The target was small ribosomal subunit protein uS15c from Welwitschia mirabilis.

Target sequence: MTNMTNQISNNTGSVQSQVRFLTDRIQKLSRHLGTHKKDFSCQRSIRKLLIKRKRLLLYLYKKDKTGYNQVKS

Starting nanobody sequence: QVQLVESGGGLVQPGGSLRLSCVASGFSFEYGYFQYMGWFRQAPGKEREGLSRIGLSGDGSTSYSDSVKGRFTISRDNAKNTVYLQMNSLKPEDTAVYYCARGFRSTLRVSDYDYWGQGTQVTVSS

Structure prediction before any mutation:
Amino acid sequence: MTNMTNQISNNTGSVQSQVRFLTDRIQKLSRHLGTHKKDFSCQRSIRKLLIKRKRLLLYLYKKDKTGYNQVKS
Amino acid sequence: QVQLVESGGGLVQPGGSLRLSCVASGFSFEYGYFQYMGWFRQAPGKEREGLSRIGLSGDGSTSYSDSVKGRFTISRDNAKNTVYLQMNSLKPEDTAVYYCARGFRSTLRVSDYDYWGQGTQVTVSS
């Protein structure tokens, strides 16, 4: 029998995990743009991700204030 | 290649003021989501300590260590890719090499910063 020692899914199905994933993705694309300022495709991608992150944060603010405070920054 | 170059250090009397500058090249403050610039210092024989940090985008918030709160002010000019530290009411214990650094977390911990300048000497003495 397999020992199931890690049952926590940090990246799937939860709004908090989605906000954390988006934050990391935006930060990585931001780092790229710092050295590639004319990558307009990347600029557009960041804007879309920021909008999605904002919508998820608004959802958390309404439904799970503790979760919101853990990922808002 | 990323470079951070500090300037503005020198010799100053107790109670005096200095303004440090840190010019970044090899990356831009523009689009700096979840990125931070910090000022740190290291006196001889002591560990490097965080003094202040500022966000490059987002909320643009600042934070200060207790040892400099009320005396030092961090600011930035994104058009010049530059961060500043205005140091007022300087004391002999402020004597140190001052470093700017870039990091990806909103802390004053040295370990959270991945690019560092060469430093500029500040000496406060009569």

Every structure and change in binding described here was predicted by computation, not measured.

The first variant carried p.Gln35Tyr in the binder's CDR1 loop (numbered sequentially along the chain), and its predicted binding was weaker than the starting design's. Gln35 had only grazed the target's Gln27, Ser30 and Arg31. With the bulkier tyrosine, the binder could not be placed reliably, so there were no trustworthy contacts to explain the loss. The starting design remained the parent sequence.

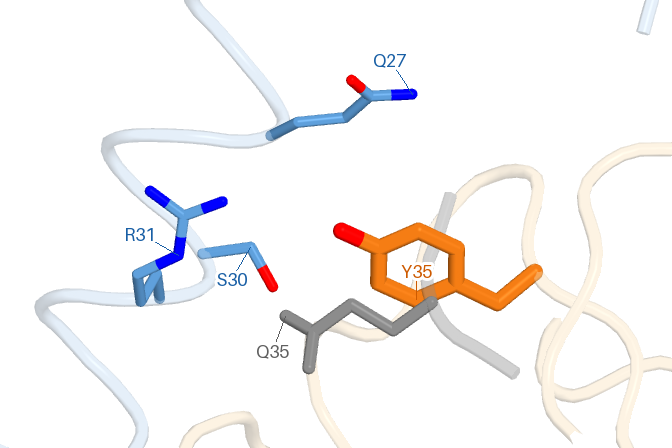
The p.Gln35Tyr site with target Gln27, Ser30 and Arg31, showing the old side chain in gray, the new one in orange and target residues in blue. In every panel, a dashed line is a polar contact in that particular model; the text counts only contacts that most of the models share.

With p.Gln35Gly at the same position, predicted affinity also fell. The binding arrangement was again uncertain. Glycine removes the side chain and frees the backbone, so it may have loosened CDR1, even though the glutamine had made little direct contact.

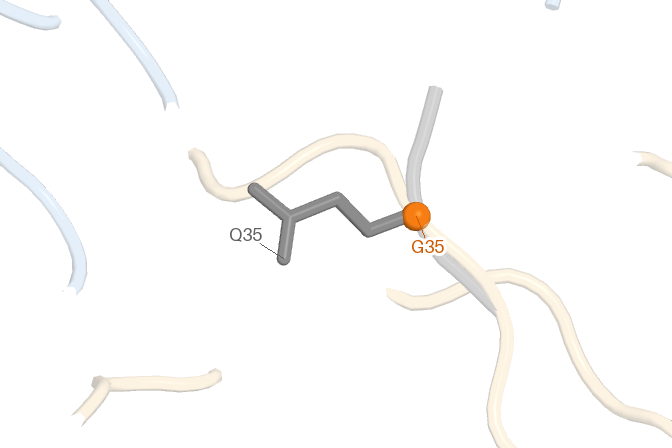
The p.Gln35Gly site, with the old binder laid onto the new pose and no target residue near enough to draw.

The neighboring CDR1 mutation p.Phe34Leu made predicted binding stronger. Phe34 had rested against the target's Thr23, Ile26, Gln27, Arg53 and Ser73. Leucine kept the packing with Thr23, Ile26 and Arg53, along with the hydrogen bond from its backbone to Gln27. Nearby, binder Tyr31 gained contact with target Lys37, while binder Tyr33 lost target Ile26. A smaller, branched hydrophobic side chain probably fitted this helical surface more comfortably than a rigid ring. This variant became the parent sequence.

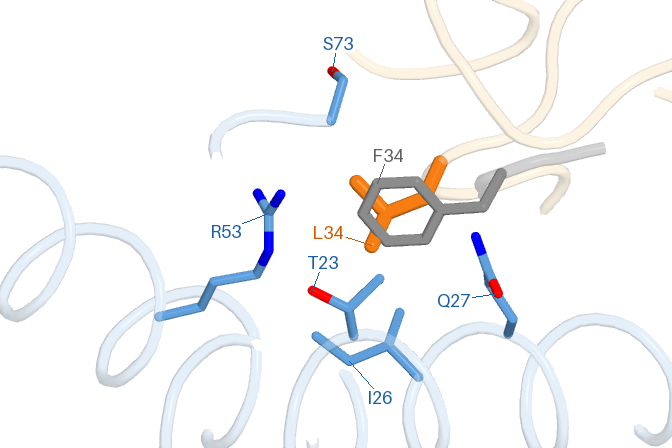
The p.Phe34Leu site with target Thr23, Ile26, Gln27, Arg53 and Ser73.

Predicted affinity fell slightly with p.Tyr36Ser, also in CDR1. Tyr36 had just brushed target Ser73, and serine made no lasting contact. Binder Leu34 gained target Leu50, but binder Tyr31 lost its backbone hydrogen bond to target Ser30 and its packing with Leu33 and Lys37. The ring at position 36 may therefore have helped to hold the rest of the loop in place, and it was retained.

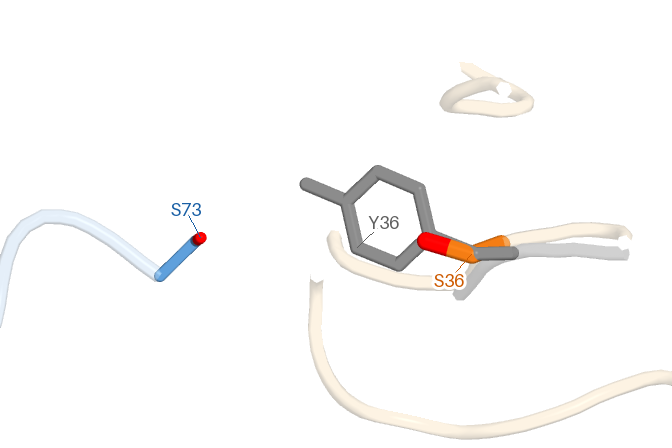
The p.Tyr36Ser site with target Ser73.

Combining p.Tyr31Asn, p.Tyr33Gln and p.Gln35Asp in CDR1 gave weaker predicted binding. In the parent sequence, Tyr31 lay against target Leu33, Lys37 and Gln43, Tyr33 covered target Ile46 and Leu50, and Gln35 hydrogen-bonded to target Ser30. The variant had no dependable placement. Replacing aromatic rings with smaller polar groups plausibly cost hydrophobic packing, although no single mutation could be blamed.

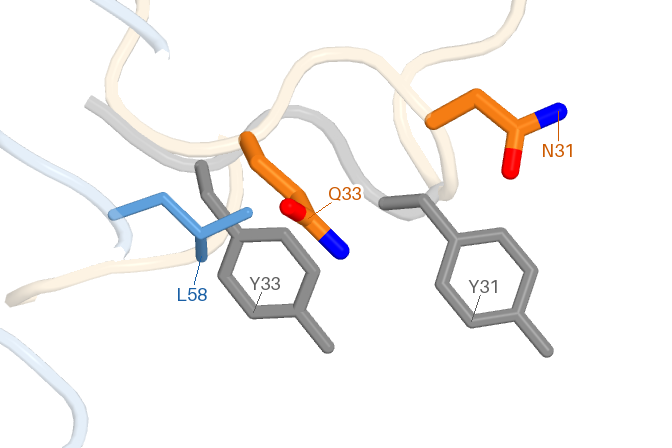
The p.Tyr33Gln and p.Tyr31Asn sites with target Leu58, the old binder laid onto the new pose.

When p.Leu34Tyr and p.Gln35Ile in CDR1 were joined by p.Phe104Arg in CDR3, predicted affinity fell sharply. The mutations replaced the leucine lying against target Thr23, Ile26 and Arg53, the glutamine bonded to target Ser30, and the phenylalanine resting on target Gln27. The resulting complex was too uncertain to interpret. A large, polar-tipped ring may have suited the leucine's site poorly, but its effect could not be separated from the others.

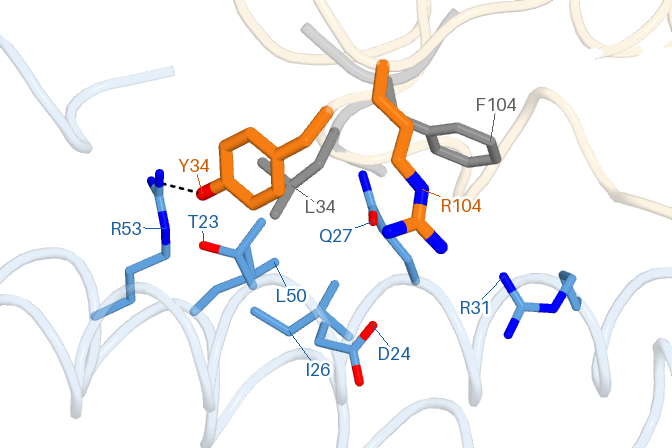
The p.Leu34Tyr and p.Phe104Arg sites with target residues including Thr23, Ile26, Gln27, Arg31 and Arg53.

The CDR1 mutation p.Ser28Gln left predicted binding about the same. Serine had scarcely reached target Gly34 and Lys37, whereas the longer glutamine packed against Lys37. Binder Leu34 added packing with target Gln27 and Leu50, and binder Arg105 hydrogen-bonded to the backbone of target Gln70. However, binder Tyr31 lost both its hydrogen bond and its packing with target Gln43. Gains and losses apparently balanced, and the mutation was not kept.

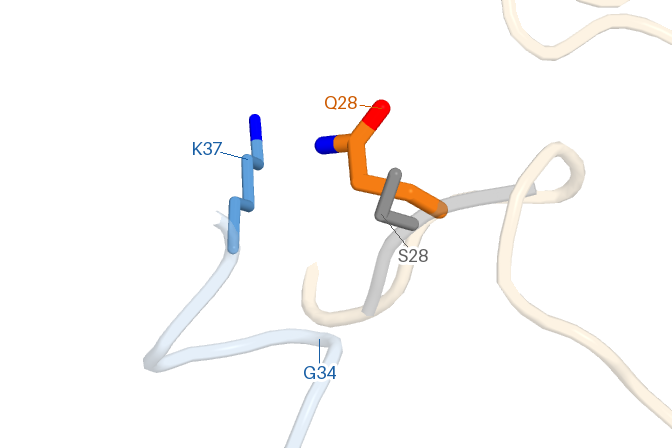
The p.Ser28Gln site with target Gly34 and Lys37.

With p.Tyr31Phe, which removed a hydroxyl group from CDR1, predicted affinity rose. The ring still lay against target Leu33, Lys37 and Gln43. The hydrogen bond to Gln43 disappeared, as did those from the backbones of binder residues 31 and 33 to target Ser30. These losses did not explain the improvement. One possibility is that ring packing mattered most, and that the hydroxyl's bond had not repaid the cost of taking it out of water. The new parent sequence carried Phe31 and Leu34.

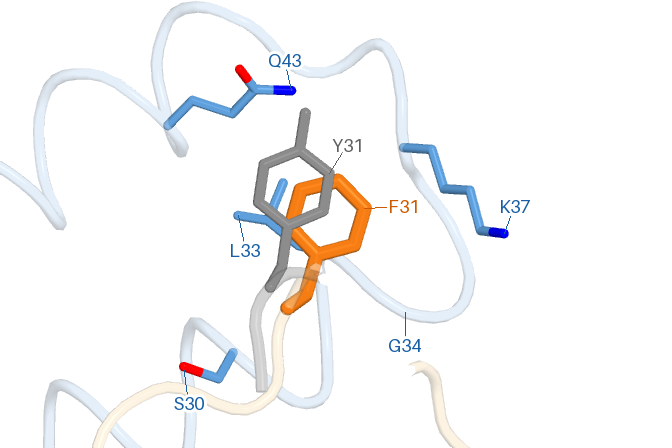
The p.Tyr31Phe site with target Ser30, Leu33, Gly34, Lys37 and Gln43.

On this background, p.Ser28Thr made no appreciable difference to predicted affinity. Threonine, with its extra methyl group, turned a glancing contact with target Lys37 into packing. Binder Phe27 met target Gly34, and binder Tyr33 regained its backbone bond to target Ser30. Possibly offsetting this, binder Tyr36 lost target Ser73, and binder Arg102 came near the similarly charged target Arg31. The parent sequence stayed as it was.

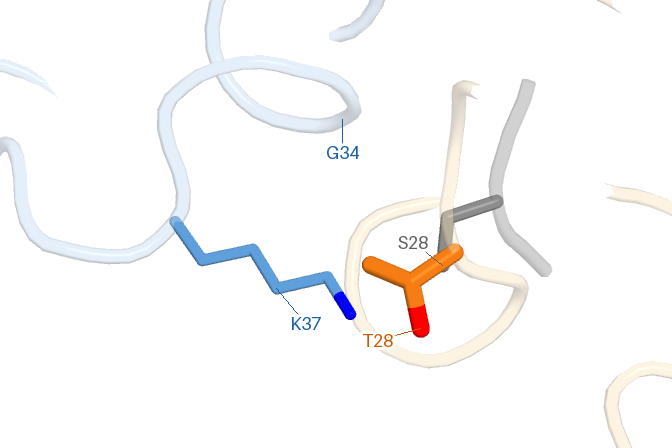
The p.Ser28Thr site with target Gly34 and Lys37.

Enlarging a CDR1 ring through p.Tyr33Trp weakened predicted binding. Tryptophan covered the same target residues as tyrosine, Ile46 and Leu50, so its extra bulk found no new partner. Hydrogen bonds formed from the binder's Phe104 backbone to target Gln27 and from binder Ser106 to target Ser73, but binder Tyr36 lost Ser73 and binder Arg102 approached target Arg31. These mixed changes gave no clear cause, though tyrosine may already have been large enough for this hydrophobic patch.

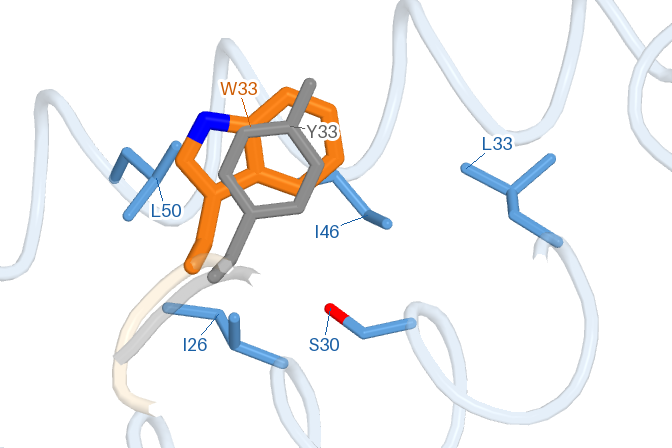
The p.Tyr33Trp site with target Ile26, Ser30, Leu33, Ile46 and Leu50.

Tested alone, the CDR3 mutation p.Phe104Arg left predicted binding essentially unchanged. Arginine packed against target Gln27 as phenylalanine had, but brought a positive charge near target Arg31, and binder Tyr36 lost target Ser73. Compensation may have come from a salt bridge between binder Glu30 and target Lys37, and from hydrogen bonds linking the binder's Leu34 backbone to target Gln27 and binder Arg105 to the target's Ser73 backbone. The mutation was not kept, but its neutrality suggested that the earlier sharp fall had involved position 34 or 35.

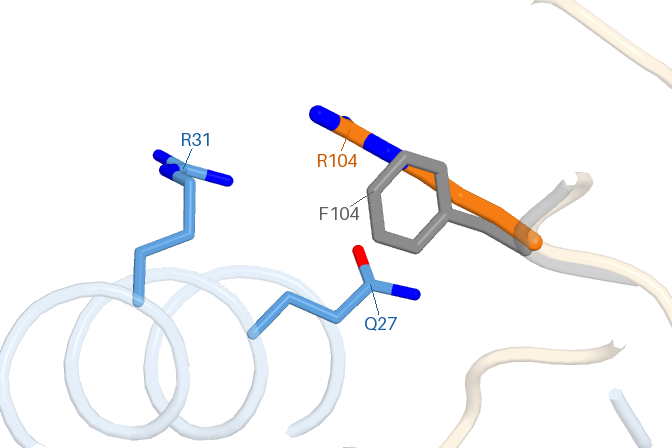
The p.Phe104Arg site with target Gln27 and Arg31.

A variant bearing p.Tyr36Asp in CDR1 with p.Arg105Asp and p.Ser106Asn in CDR3 showed weaker predicted binding. Tyr36 had packed against target Ser73, and Ser106 had hydrogen-bonded to that residue's backbone; neither replacement held a stable contact. Asp105 formed a salt bridge with target Arg47, but the binder sat differently on the target, so this bridge belonged to another arrangement and did not simply add to the existing one.

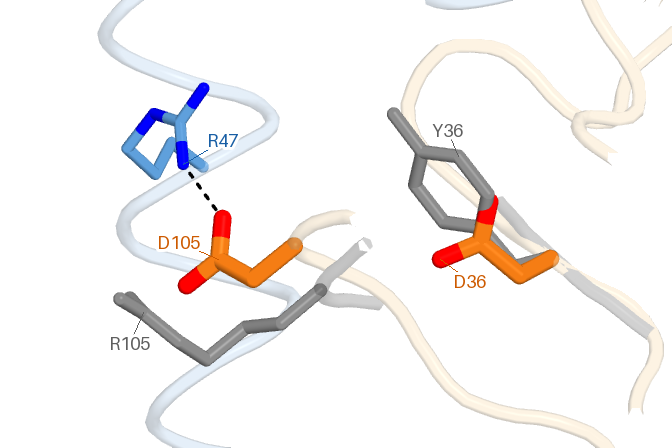
The p.Arg105Asp and p.Tyr36Asp sites with target Arg47, the old binder laid onto the new pose.

With p.Arg105Asp by itself, predicted affinity fell as well. Arg105 had only skimmed the target's C-terminal Asn69, Gln70, Lys72 and Ser73. Aspartate paired this time with target Lys54, again with the binder repositioned. In both variants, reversing the charge may have drawn CDR3 toward basic target residues at the expense of a better overall fit. Arg105 was retained.

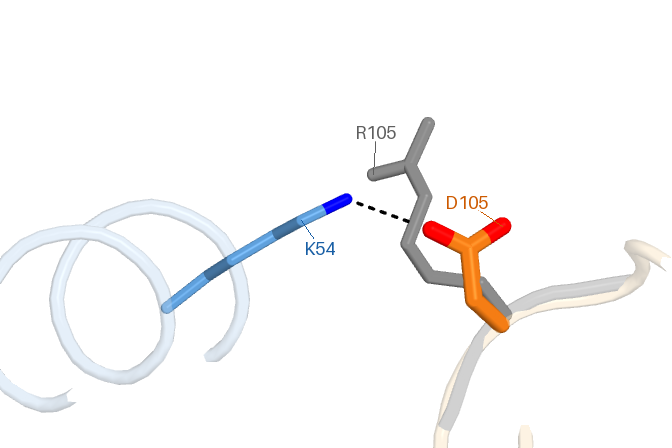
The p.Arg105Asp site with target Lys54, the old binder laid onto the new pose.

Back in CDR1, p.Phe31Val made predicted binding weaker. Valine kept contact with target Leu33 but lost the ring's packing with Lys37 and Gln43, and binder Tyr36 lost target Ser73. The gains included backbone hydrogen bonds from binder residues 31 and 33 to target Ser30, and a salt bridge from binder Glu30 to target Lys37. As with the change from tyrosine to phenylalanine, a broad nonpolar surface here seemed to be worth more than additional polar bonds.

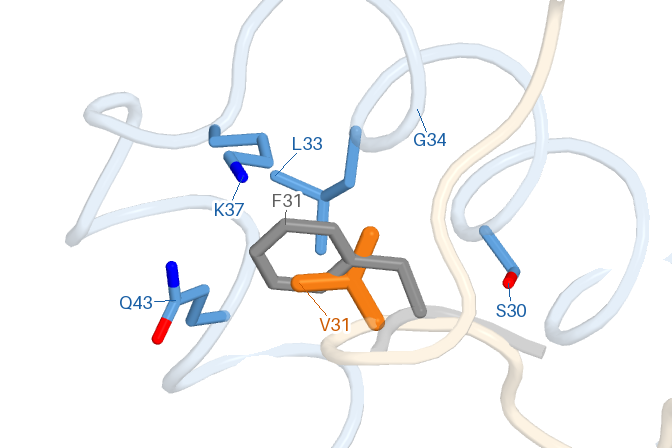
The p.Phe31Val site with target Ser30, Leu33, Gly34, Lys37 and Gln43.

Together, the CDR1 mutations p.Ser28Glu, p.Phe31Tyr and p.Leu34Gln produced a large fall in predicted affinity. No reliable arrangement emerged to show whether glutamate could pair with target Lys37, which serine had lightly touched. Tyr31 reversed an earlier gain, and Gln34 put a polar amide where leucine had nestled among target Thr23, Ile26, Leu50 and Arg53. Losing that hydrophobic packing was a plausible cause, though it was not tested alone.

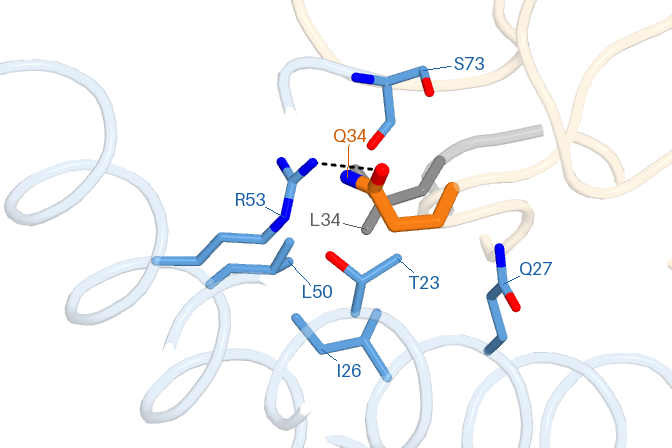
The p.Leu34Gln site with target Thr23, Ile26, Gln27, Leu50, Arg53 and Ser73.

Another CDR1 combination, p.Ser28Thr, p.Gly32Ala and p.Gln35Tyr, gave stronger predicted binding. Where Gln35 had only grazed target Ser30, tyrosine lay across Gln27, Ser30 and Arg31 and hydrogen-bonded to Arg31. Thr28 packed against target Lys37, and Ala32 brushed target Ser30, whereas glycine had held no lasting contact. Binder Tyr33 gained packing and a backbone bond with target Ser30, and binder Leu34 regained its backbone bond to target Gln27. Packing was lost between binder Phe31 and target Lys37, and between binder Phe104 and target Gln27.

Tyr35 alone had weakened predicted binding in the starting design, and Thr28 alone had been neutral, so context apparently mattered. Alanine may have stiffened the loop, or the earlier changes at positions 31 and 34 may have made room for the ring, but no variant isolated the cause. All three mutations were carried forward.

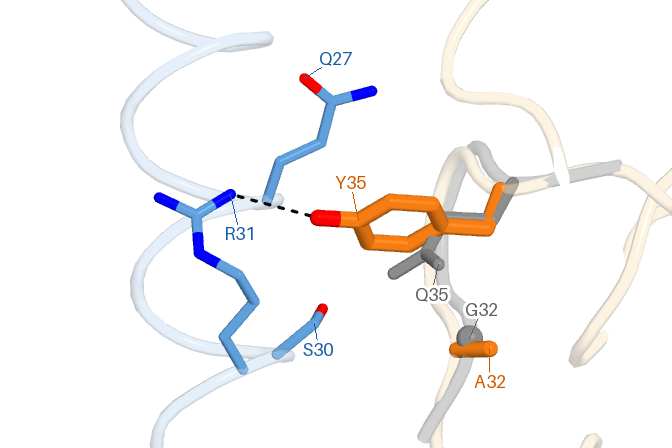
The p.Gln35Tyr and p.Gly32Ala sites with target Gln27, Ser30 and Arg31.

That variant was the best overall, differing from the start by p.Ser28Thr, p.Tyr31Phe, p.Gly32Ala, p.Phe34Leu and p.Gln35Tyr. Its predicted binding was far stronger than the starting design's, although its interface was modelled with only moderate confidence.

Final sequence: QVQLVESGGGLVQPGGSLRLSCVASGFTFEFAYLYYMGWFRQAPGKEREGLSRIGLSGDGSTSYSDSVKGRFTISRDNAKNTVYLQMNSLKPEDTAVYYCARGFRSTLRVSDYDYWGQGTQVTVSS

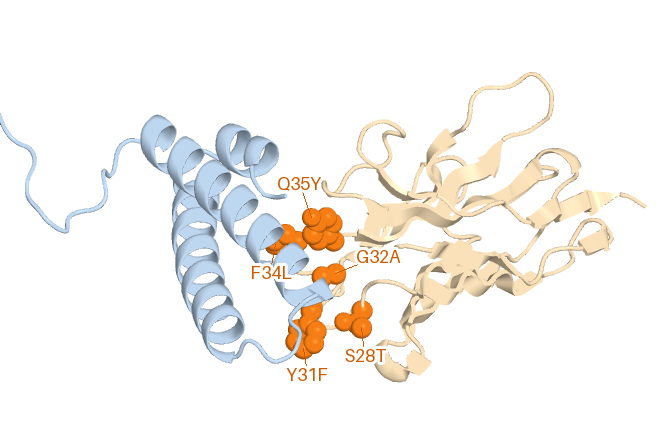
The whole final complex, with the target in pale blue, the binder in pale orange and side chains that differ from the start as orange spheres.

For this target, the predictions favored a binder whose CDR1 laid well-sized hydrophobic side chains along the helices. They preferred phenylalanine at binder position 31 against target Leu33 and Gln43, tyrosine at 33 over target Ser30, Ile46 and Leu50, and leucine at 34 among target Thr23, Ile26, Gln27, Leu50 and Arg53. Tyrosine at 35, reaching target Arg31, was favored only in a loop that also held Thr28, Phe31, Ala32 and Leu34. Hydrogen bonds from the binder's backbone to target Gln27 and Ser30 accompanied this packing, while binder positions 28 and 104 tolerated the single substitutions tried.

The predictions argued against shrinking the binder's Phe31 or Tyr36, enlarging Tyr33, placing glycine at 35 or aspartate at 105, and using combinations that made the central hydrophobic residues more polar. Throughout, a new hydrogen bond or salt bridge was by itself a poor guide to predicted affinity.